A nanobody against a Leptospira YbaB/EbfC protein

A phenylalanine ends the target chain, its aromatic ring sitting on a loop beside a largely hydrophobic patch of helices. That patch and its neighboring loops form the site for a 125-residue nanobody. The target is a nucleoid-associated protein of the YbaB/EbfC family from an unclassified Leptospira, possibly just one domain of it. All structures and binding effects here are inferred by computation, not observed.

Target sequence: MFNNAKEKFENLKKMKRMRSQVKNLEKELLLVDFNGESKGGQVTCTMDGKFNIKKLDISETLISSKDKKNIEKYVAEAVSKALTAAQKGSADKIQEMGGLQNLGF

Starting nanobody: QVQLVETGGGLVQTGGSLRLSCKASGRSLFLYVFGWFRQAPGKERDFVAKIFWLVPTVTYADSVKGRFTISRDNASNMVYLLMNNLKPEDTAVYYCAAADILRRGGINPEFYPYWGQGTQVTVSS

The two are predicted to dock like this:
């Protein structure tokens, strides 16, 4: 009937808007960087909001030390801190878009 | 790809409790929604509960609200469904399902690309 067809059409338009919002979220998560660094800043790690490691930098001083234990320790520290920042930042971005309900979840 | 394996089904009497588990394996699950669905004999798959991993927001079907609890454990990549005060009408095969944020993972099973094999829950009178 005509009323059911109009209602179905309006629901499809709502779903398209929600889909567009989800795609925008994905784009924004890929464009933000989250940083973590070891104590003293000798290792830094950069992640995006989808948790890809974009950069991992080890200082020349730390490399030249040839201290395998400290290199491994500081890399793990920097990566862990970047991951924590990325998790919080991605959660905050989702809240800025009105939470999961506004994204159609 | 995400793989899902359900366990914990079984036979239980009315008023009893069960906890279903869903082991998720695959890539990072932070941006995934996980759902429990159930299918009684001769019926379509029905939504039971869902949870978003990163921001653990939960939603329940009206028929299970107050009796069932969905949760997840980040360390083990497990999703749980604790079912209390079980009734004969809860008898079904229970499925764990997952979708990334682009699939939206709502209450419609068609939006979930990943499914477990199912686990039988039987509630006797």

Residues are numbered sequentially along each chain, without an antibody numbering scheme. In the starting model, the nanobody's CDR1 lies against target Lys50 and Phe51, CDR2 covers the stretch from Gln87 to Leu100, and CDR3 reaches Met15, Val22 and Glu26. All three loops meet the target's terminal Phe105. Every mutation is made in the nanobody, on the running best, which at first is the starting design.

The first variant, R104G, removes a CDR3 arginine that sits near another positive charge, target Arg19. It is predicted to bind more weakly, and the model cannot place it reliably. Relieving repulsion might seem useful, but glycine also gives up a long side chain and loosens the backbone, which may cost more.

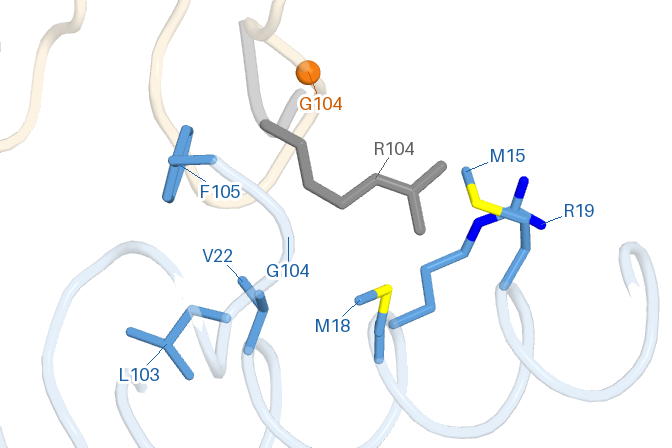
R104G overlaid on the earlier design's pose near target Arg19 and Val22, with the old side chain gray, the new one orange and target residues blue. Dashes in these pictures mark polar contacts in a single prediction; some don't hold up in repeat predictions, and the text doesn't count them.

F111I exchanges the CDR3 ring resting on target Met15 for a branched aliphatic group. Predicted affinity falls. No dependable binding geometry emerges, so it is unclear whether the cause is the Met15 contact or a change in the loop's shape.

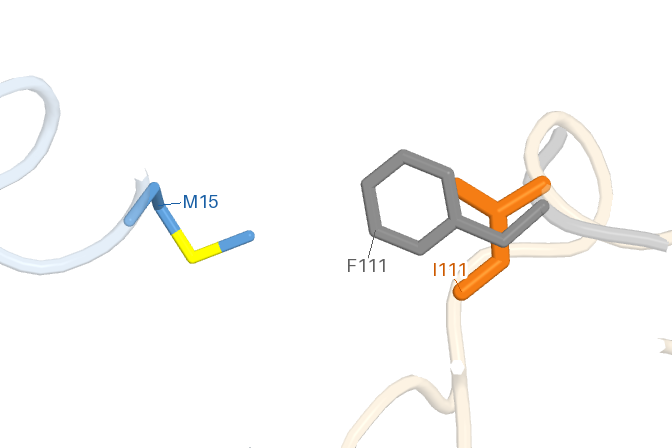
F111I overlaid on the earlier design's pose beside target Met15.

Nanobody Leu102, also in CDR3, lies against Val22 and Glu26 on a target helix. Replacing it with histidine, L102H, is computed to be unfavorable, and leaves the docking uncertain. A polar imidazole is probably a poor partner for valine and the carbon stem of glutamate.

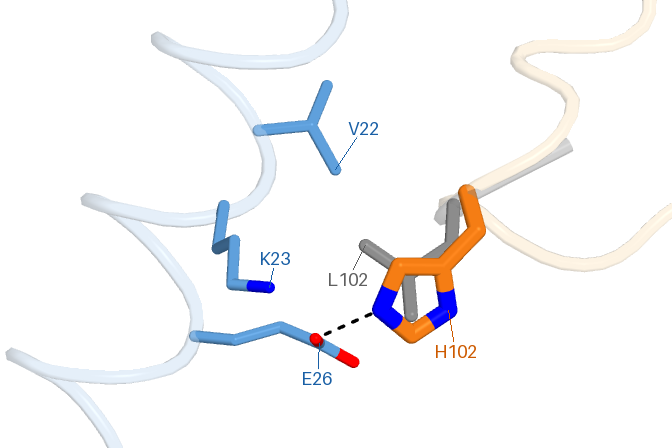
L102H with target Val22, Lys23 and Glu26.

L102D puts a short, acidic side chain at the same spot, in place of the leucine covering target Val22 and Glu26. This variant is predicted to bind more weakly, again without a trustworthy arrangement. Aspartate offers little nonpolar surface and could be repelled by Glu26.

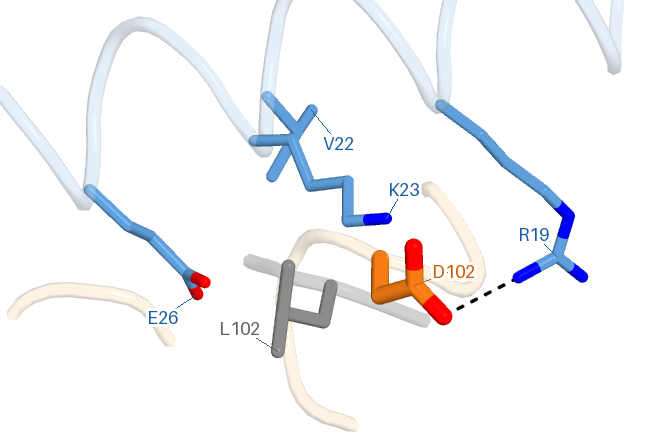
L102D with target Arg19, Val22, Lys23 and Glu26.

In CDR2, nanobody Phe52 presses against target Ile94 and Leu100. F52L keeps the position hydrophobic while removing the ring, and is predicted to be harmful. The complex is too uncertain to read contacts from, but leucine may be too small to span these residues.

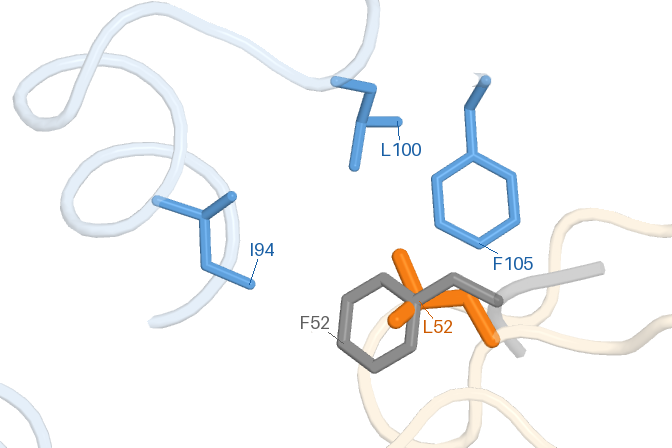
F52L with target Ile94, Leu100 and Phe105.

V33T turns a methyl group into a hydroxyl on the CDR1 valine that touches target Phe105. Predicted affinity falls, and the nanobody has no well-defined placement. Because threonine and valine are nearly the same shape, polarity beside the ring is the likely problem.

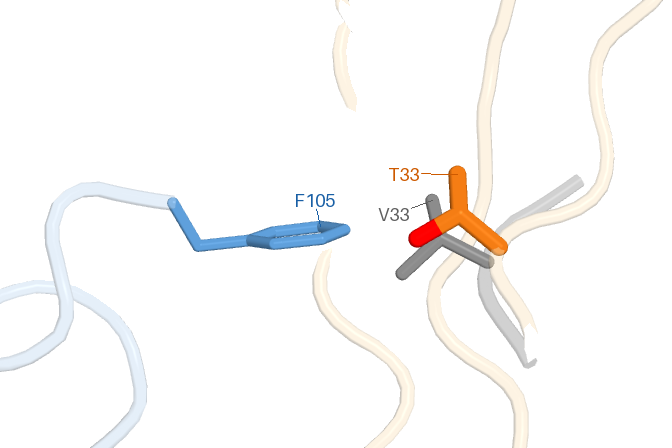
V33T beside target Phe105.

Ile101 of CDR3 also contacts target Phe105, and I101D gives that position a negative charge. The mutation is computed to be unfavorable. No convincing complex results, plausibly because a carboxylate would have to shed water in hydrophobic surroundings.

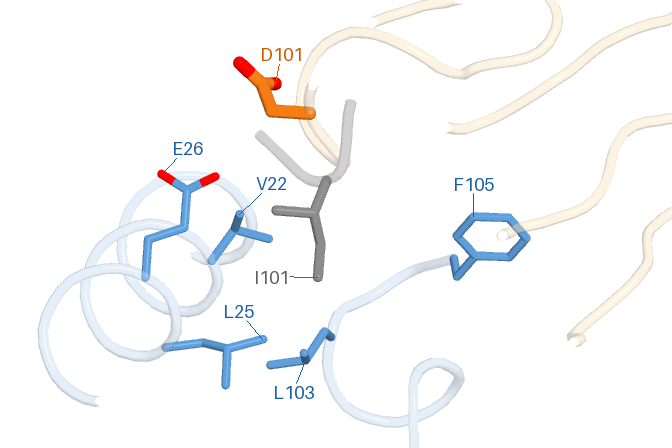
I101D with target Val22, Leu25, Leu103 and Phe105.

L102F substitutes an aromatic ring for the leucine on target Val22 and Glu26. The variant is predicted to bind more tightly and becomes the running best. Phe102 keeps both contacts and extends to target Leu25 and Lys50. A larger, wholly nonpolar side chain seems to fill this surface better, in keeping with the histidine and aspartate results.

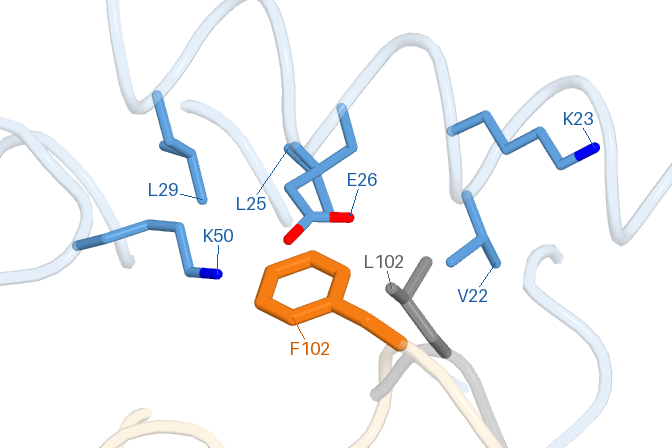
L102F with target Val22, Leu25, Glu26, Leu29 and Lys50.

Nanobody Gly105, in CDR3, only grazes target Phe105. With G105P, predicted affinity rises, and the proline is carried forward alongside Phe102. It makes no more contact than glycine did, but its neighbor Arg104 now rests on target Val22. Proline restricts the backbone, so it may hold the loop in a shape that suits the site.

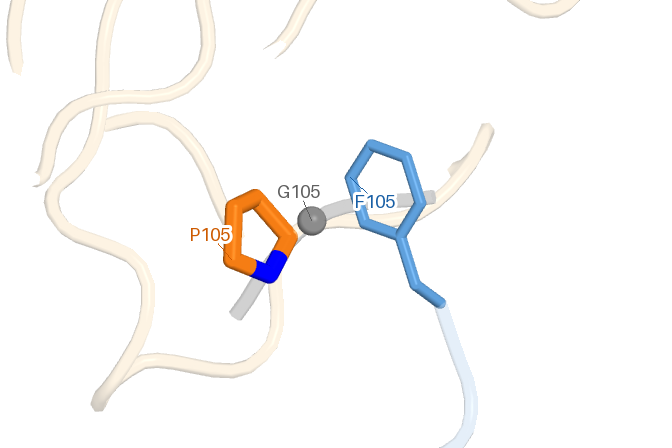
G105P beside target Phe105.

F111D places an acid on nanobody position 111, whose phenylalanine has no consistent contact with the target in the running best. The mutation is predicted to be helpful and is kept. Asp111 makes no lasting contact either, yet CDR2 gains some: nanobody Lys50 hydrogen-bonds to the backbone of target Gly104, Phe52 meets target Phe105, and Val55 meets target Leu100. The effect appears indirect, and the contacts do not explain why aspartate succeeds where isoleucine, on an earlier background, does not.

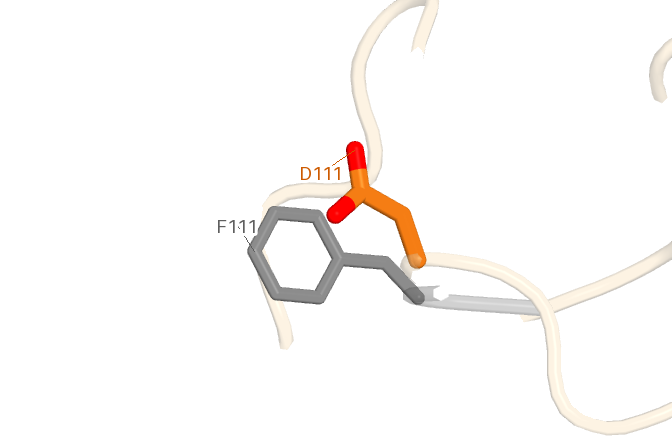
F111D, with no target residue close enough to be drawn.

V58T adds a hydroxyl to a CDR2 residue that stays largely clear of the target. Predicted affinity is essentially unchanged, so the running best keeps valine. Thr58 just brushes target Phe105. Unlike nanobody position 33, this one probably lies too far out for the same swap to matter.

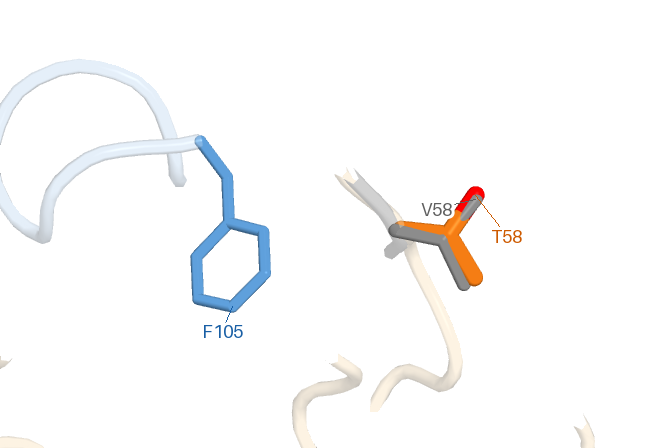
V58T beside target Phe105.

Ser28 in CDR1 forms a hydrogen bond to the backbone of target Lys50. S28N, a somewhat larger polar substitution, is predicted to be harmless but brings no gain, and is not adopted. Asn28 lies against target Phe51 instead of making that bond, so one modest interaction may simply replace another.

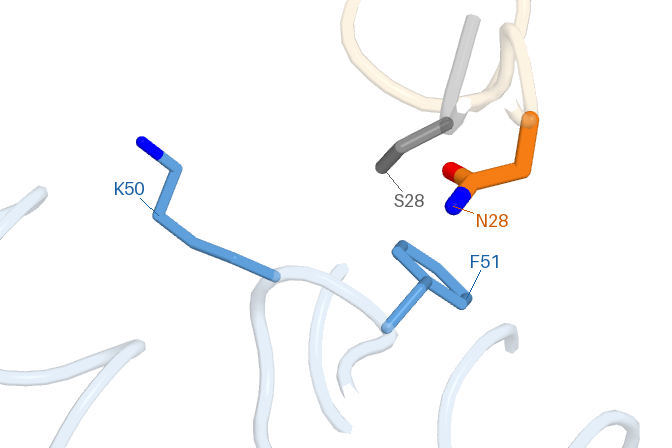
S28N with target Lys50 and Phe51.

R104G is now tried on the current running best, where the arginine lies along target Met18 and Val22. The variant is predicted to bind more weakly. Glycine loses both contacts and only skims target Leu103. The arginine's carbon chain probably serves as hydrophobic packing here, although the same penalty in the starting design suggests that backbone flexibility matters too.

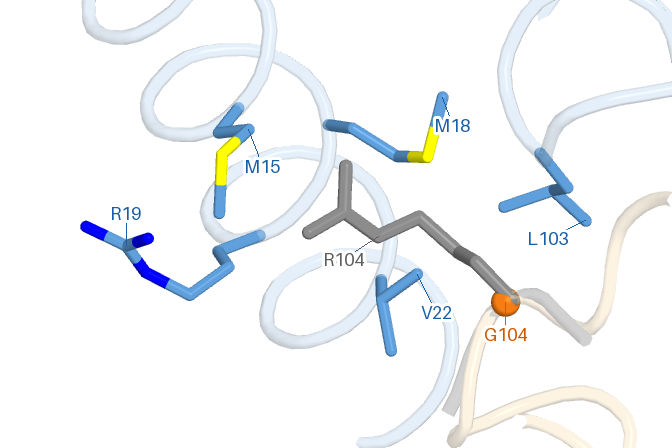
R104G with target Met18, Arg19, Val22 and Leu103.

F52I puts a branched side chain in place of the CDR2 ring, which by now touches target Ile94, Leu100 and Phe105. Predicted affinity falls sharply. Ile52 retains only Phe105. Nanobody Val55 and Ile101 pick up target Ile94, but Val33 loses Phe105, Val55 loses Ala91, and the hydrogen bond to target Gly104 disappears. Together with F52L, this suggests that the ring's size and flat shape organize the surrounding interface.

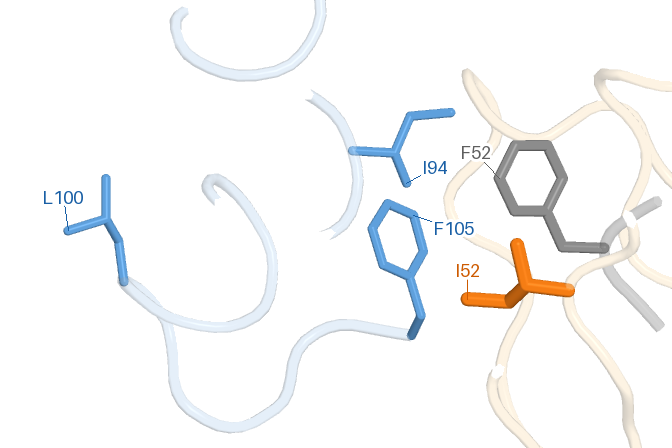
F52I with target Ile94, Leu100 and Phe105.

F102L restores the original leucine where the ring currently covers target Val22, Leu25, Glu26 and Leu29. The reversal is computed to be strongly unfavorable. Leucine holds the other contacts but falls short of Leu29, while nanobody Ser28 gains a contact with target Phe51. The ring's extra reach probably matters, though the penalty is large for so small a visible change.

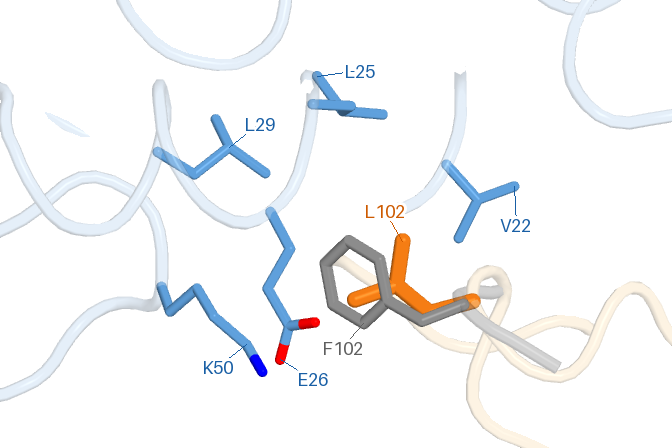
F102L with target Val22, Leu25, Glu26 and Leu29.

Thr57 of CDR2 sits against target Leu100 and Phe105, and T57R makes it long and positively charged. The variant is predicted to bind about as well as the running best, which stays as it is. Arg57 keeps Phe105 and gives up Leu100. There may be enough room here for the charged tip to remain in water.

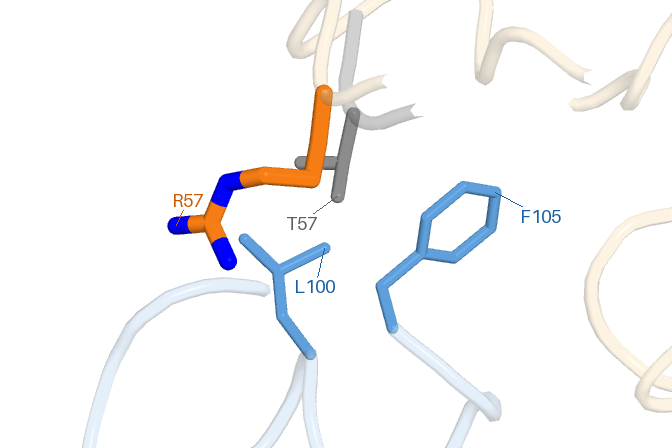
T57R with target Leu100 and Phe105.

S28R brings arginine to the CDR1 position whose serine bonds to the backbone of target Lys50. This is predicted to be very harmful. Arg28 hydrogen-bonds to target Asn52 instead, while distant contacts vanish: nanobody Lys50 with target Gly104, Val55 with target Leu100, and Ile101 with target Leu103. Since asparagine gives up the serine's bond without penalty, arginine's bulk or charge more likely shifts the whole nanobody.

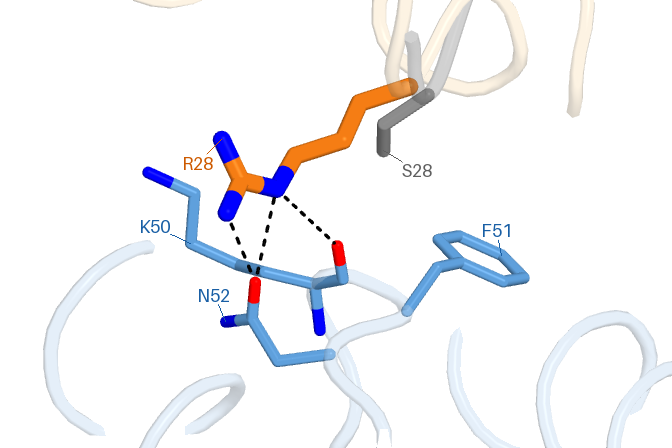
S28R with target Lys50, Phe51 and Asn52.

F102T trades the ring on target Val22, Leu25, Glu26 and Leu29 for a small, polar side chain. The variant is predicted to bind far more weakly, and its position on the target is unresolved. Threonine presumably leaves much of this hydrophobic patch uncovered.

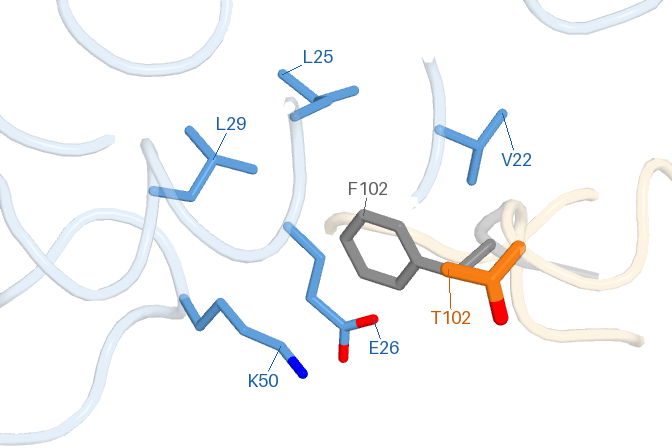
F102T overlaid on the earlier design's pose, with target Val22, Leu25, Glu26 and Leu29.

F102Y keeps the ring that lies on those same target residues and adds a hydroxyl at its tip. Predicted affinity falls steeply, with no reliable model of the complex. The hydroxyl may be crowded, or buried without a hydrogen-bond partner. Aromatic character alone does not appear to be enough.

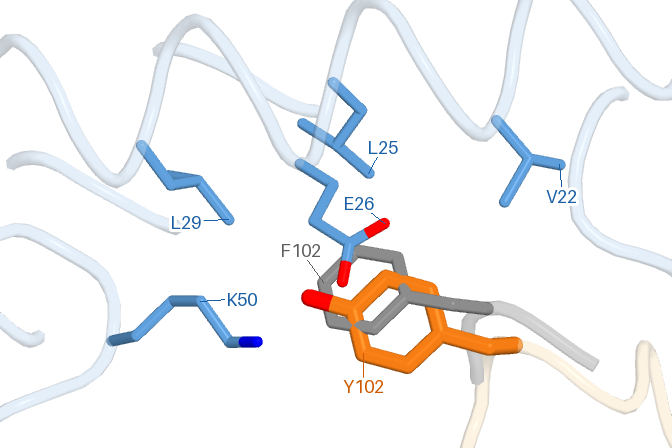
F102Y with target Val22, Leu25, Glu26 and Leu29.

The best design overall is L102F/G105P/F111D. It is predicted to bind far more tightly than the starting nanobody, although its modelled interface is only moderately certain.

Final nanobody: QVQLVETGGGLVQTGGSLRLSCKASGRSLFLYVFGWFRQAPGKERDFVAKIFWLVPTVTYADSVKGRFTISRDNASNMVYLLMNNLKPEDTAVYYCAAADIFRRPGINPEDYPYWGQGTQVTVSS

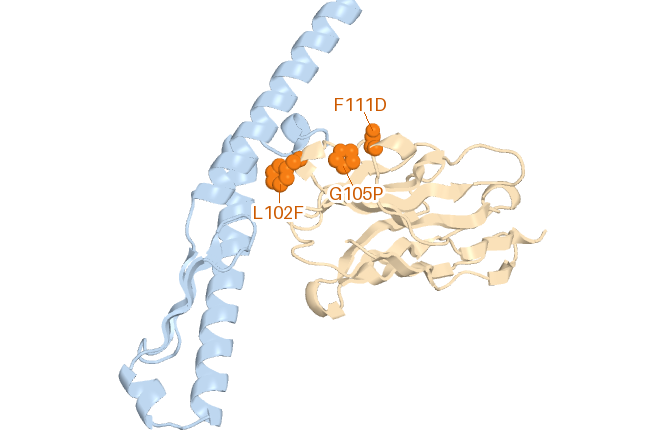
The final complex, with the target pale blue, the nanobody pale orange and the side chains that differ from the start as orange spheres.

For this target, the predictions favor a hydrophobic interface built around two nanobody phenylalanines. Phe102 covers target Val22, Leu25, Glu26 and Leu29, and smaller, polar or hydroxyl-bearing replacements are all disfavored. Phe52 bridges target Ile94, Leu100 and Phe105, where neither leucine nor isoleucine substitutes for it. Around the target's terminal ring, the predictions prefer nonpolar Val33 and Ile101 to the polar alternatives tried.

In CDR3 they also favor the long Arg104 against target Met18 and Val22, proline at 105 and aspartate at 111, the latter two apparently acting indirectly. Nanobody Phe30, Leu31, Lys50, Leu54 and Val55 complete the modelled interface, but their preferences are untested. Positions 57 and 58 tolerate the changes tried, and position 28 suits a small polar residue. The predictions argue against arginine at 28, glycine at 104, shrinking either key ring, and putting polar groups into the hydrophobic center of the site.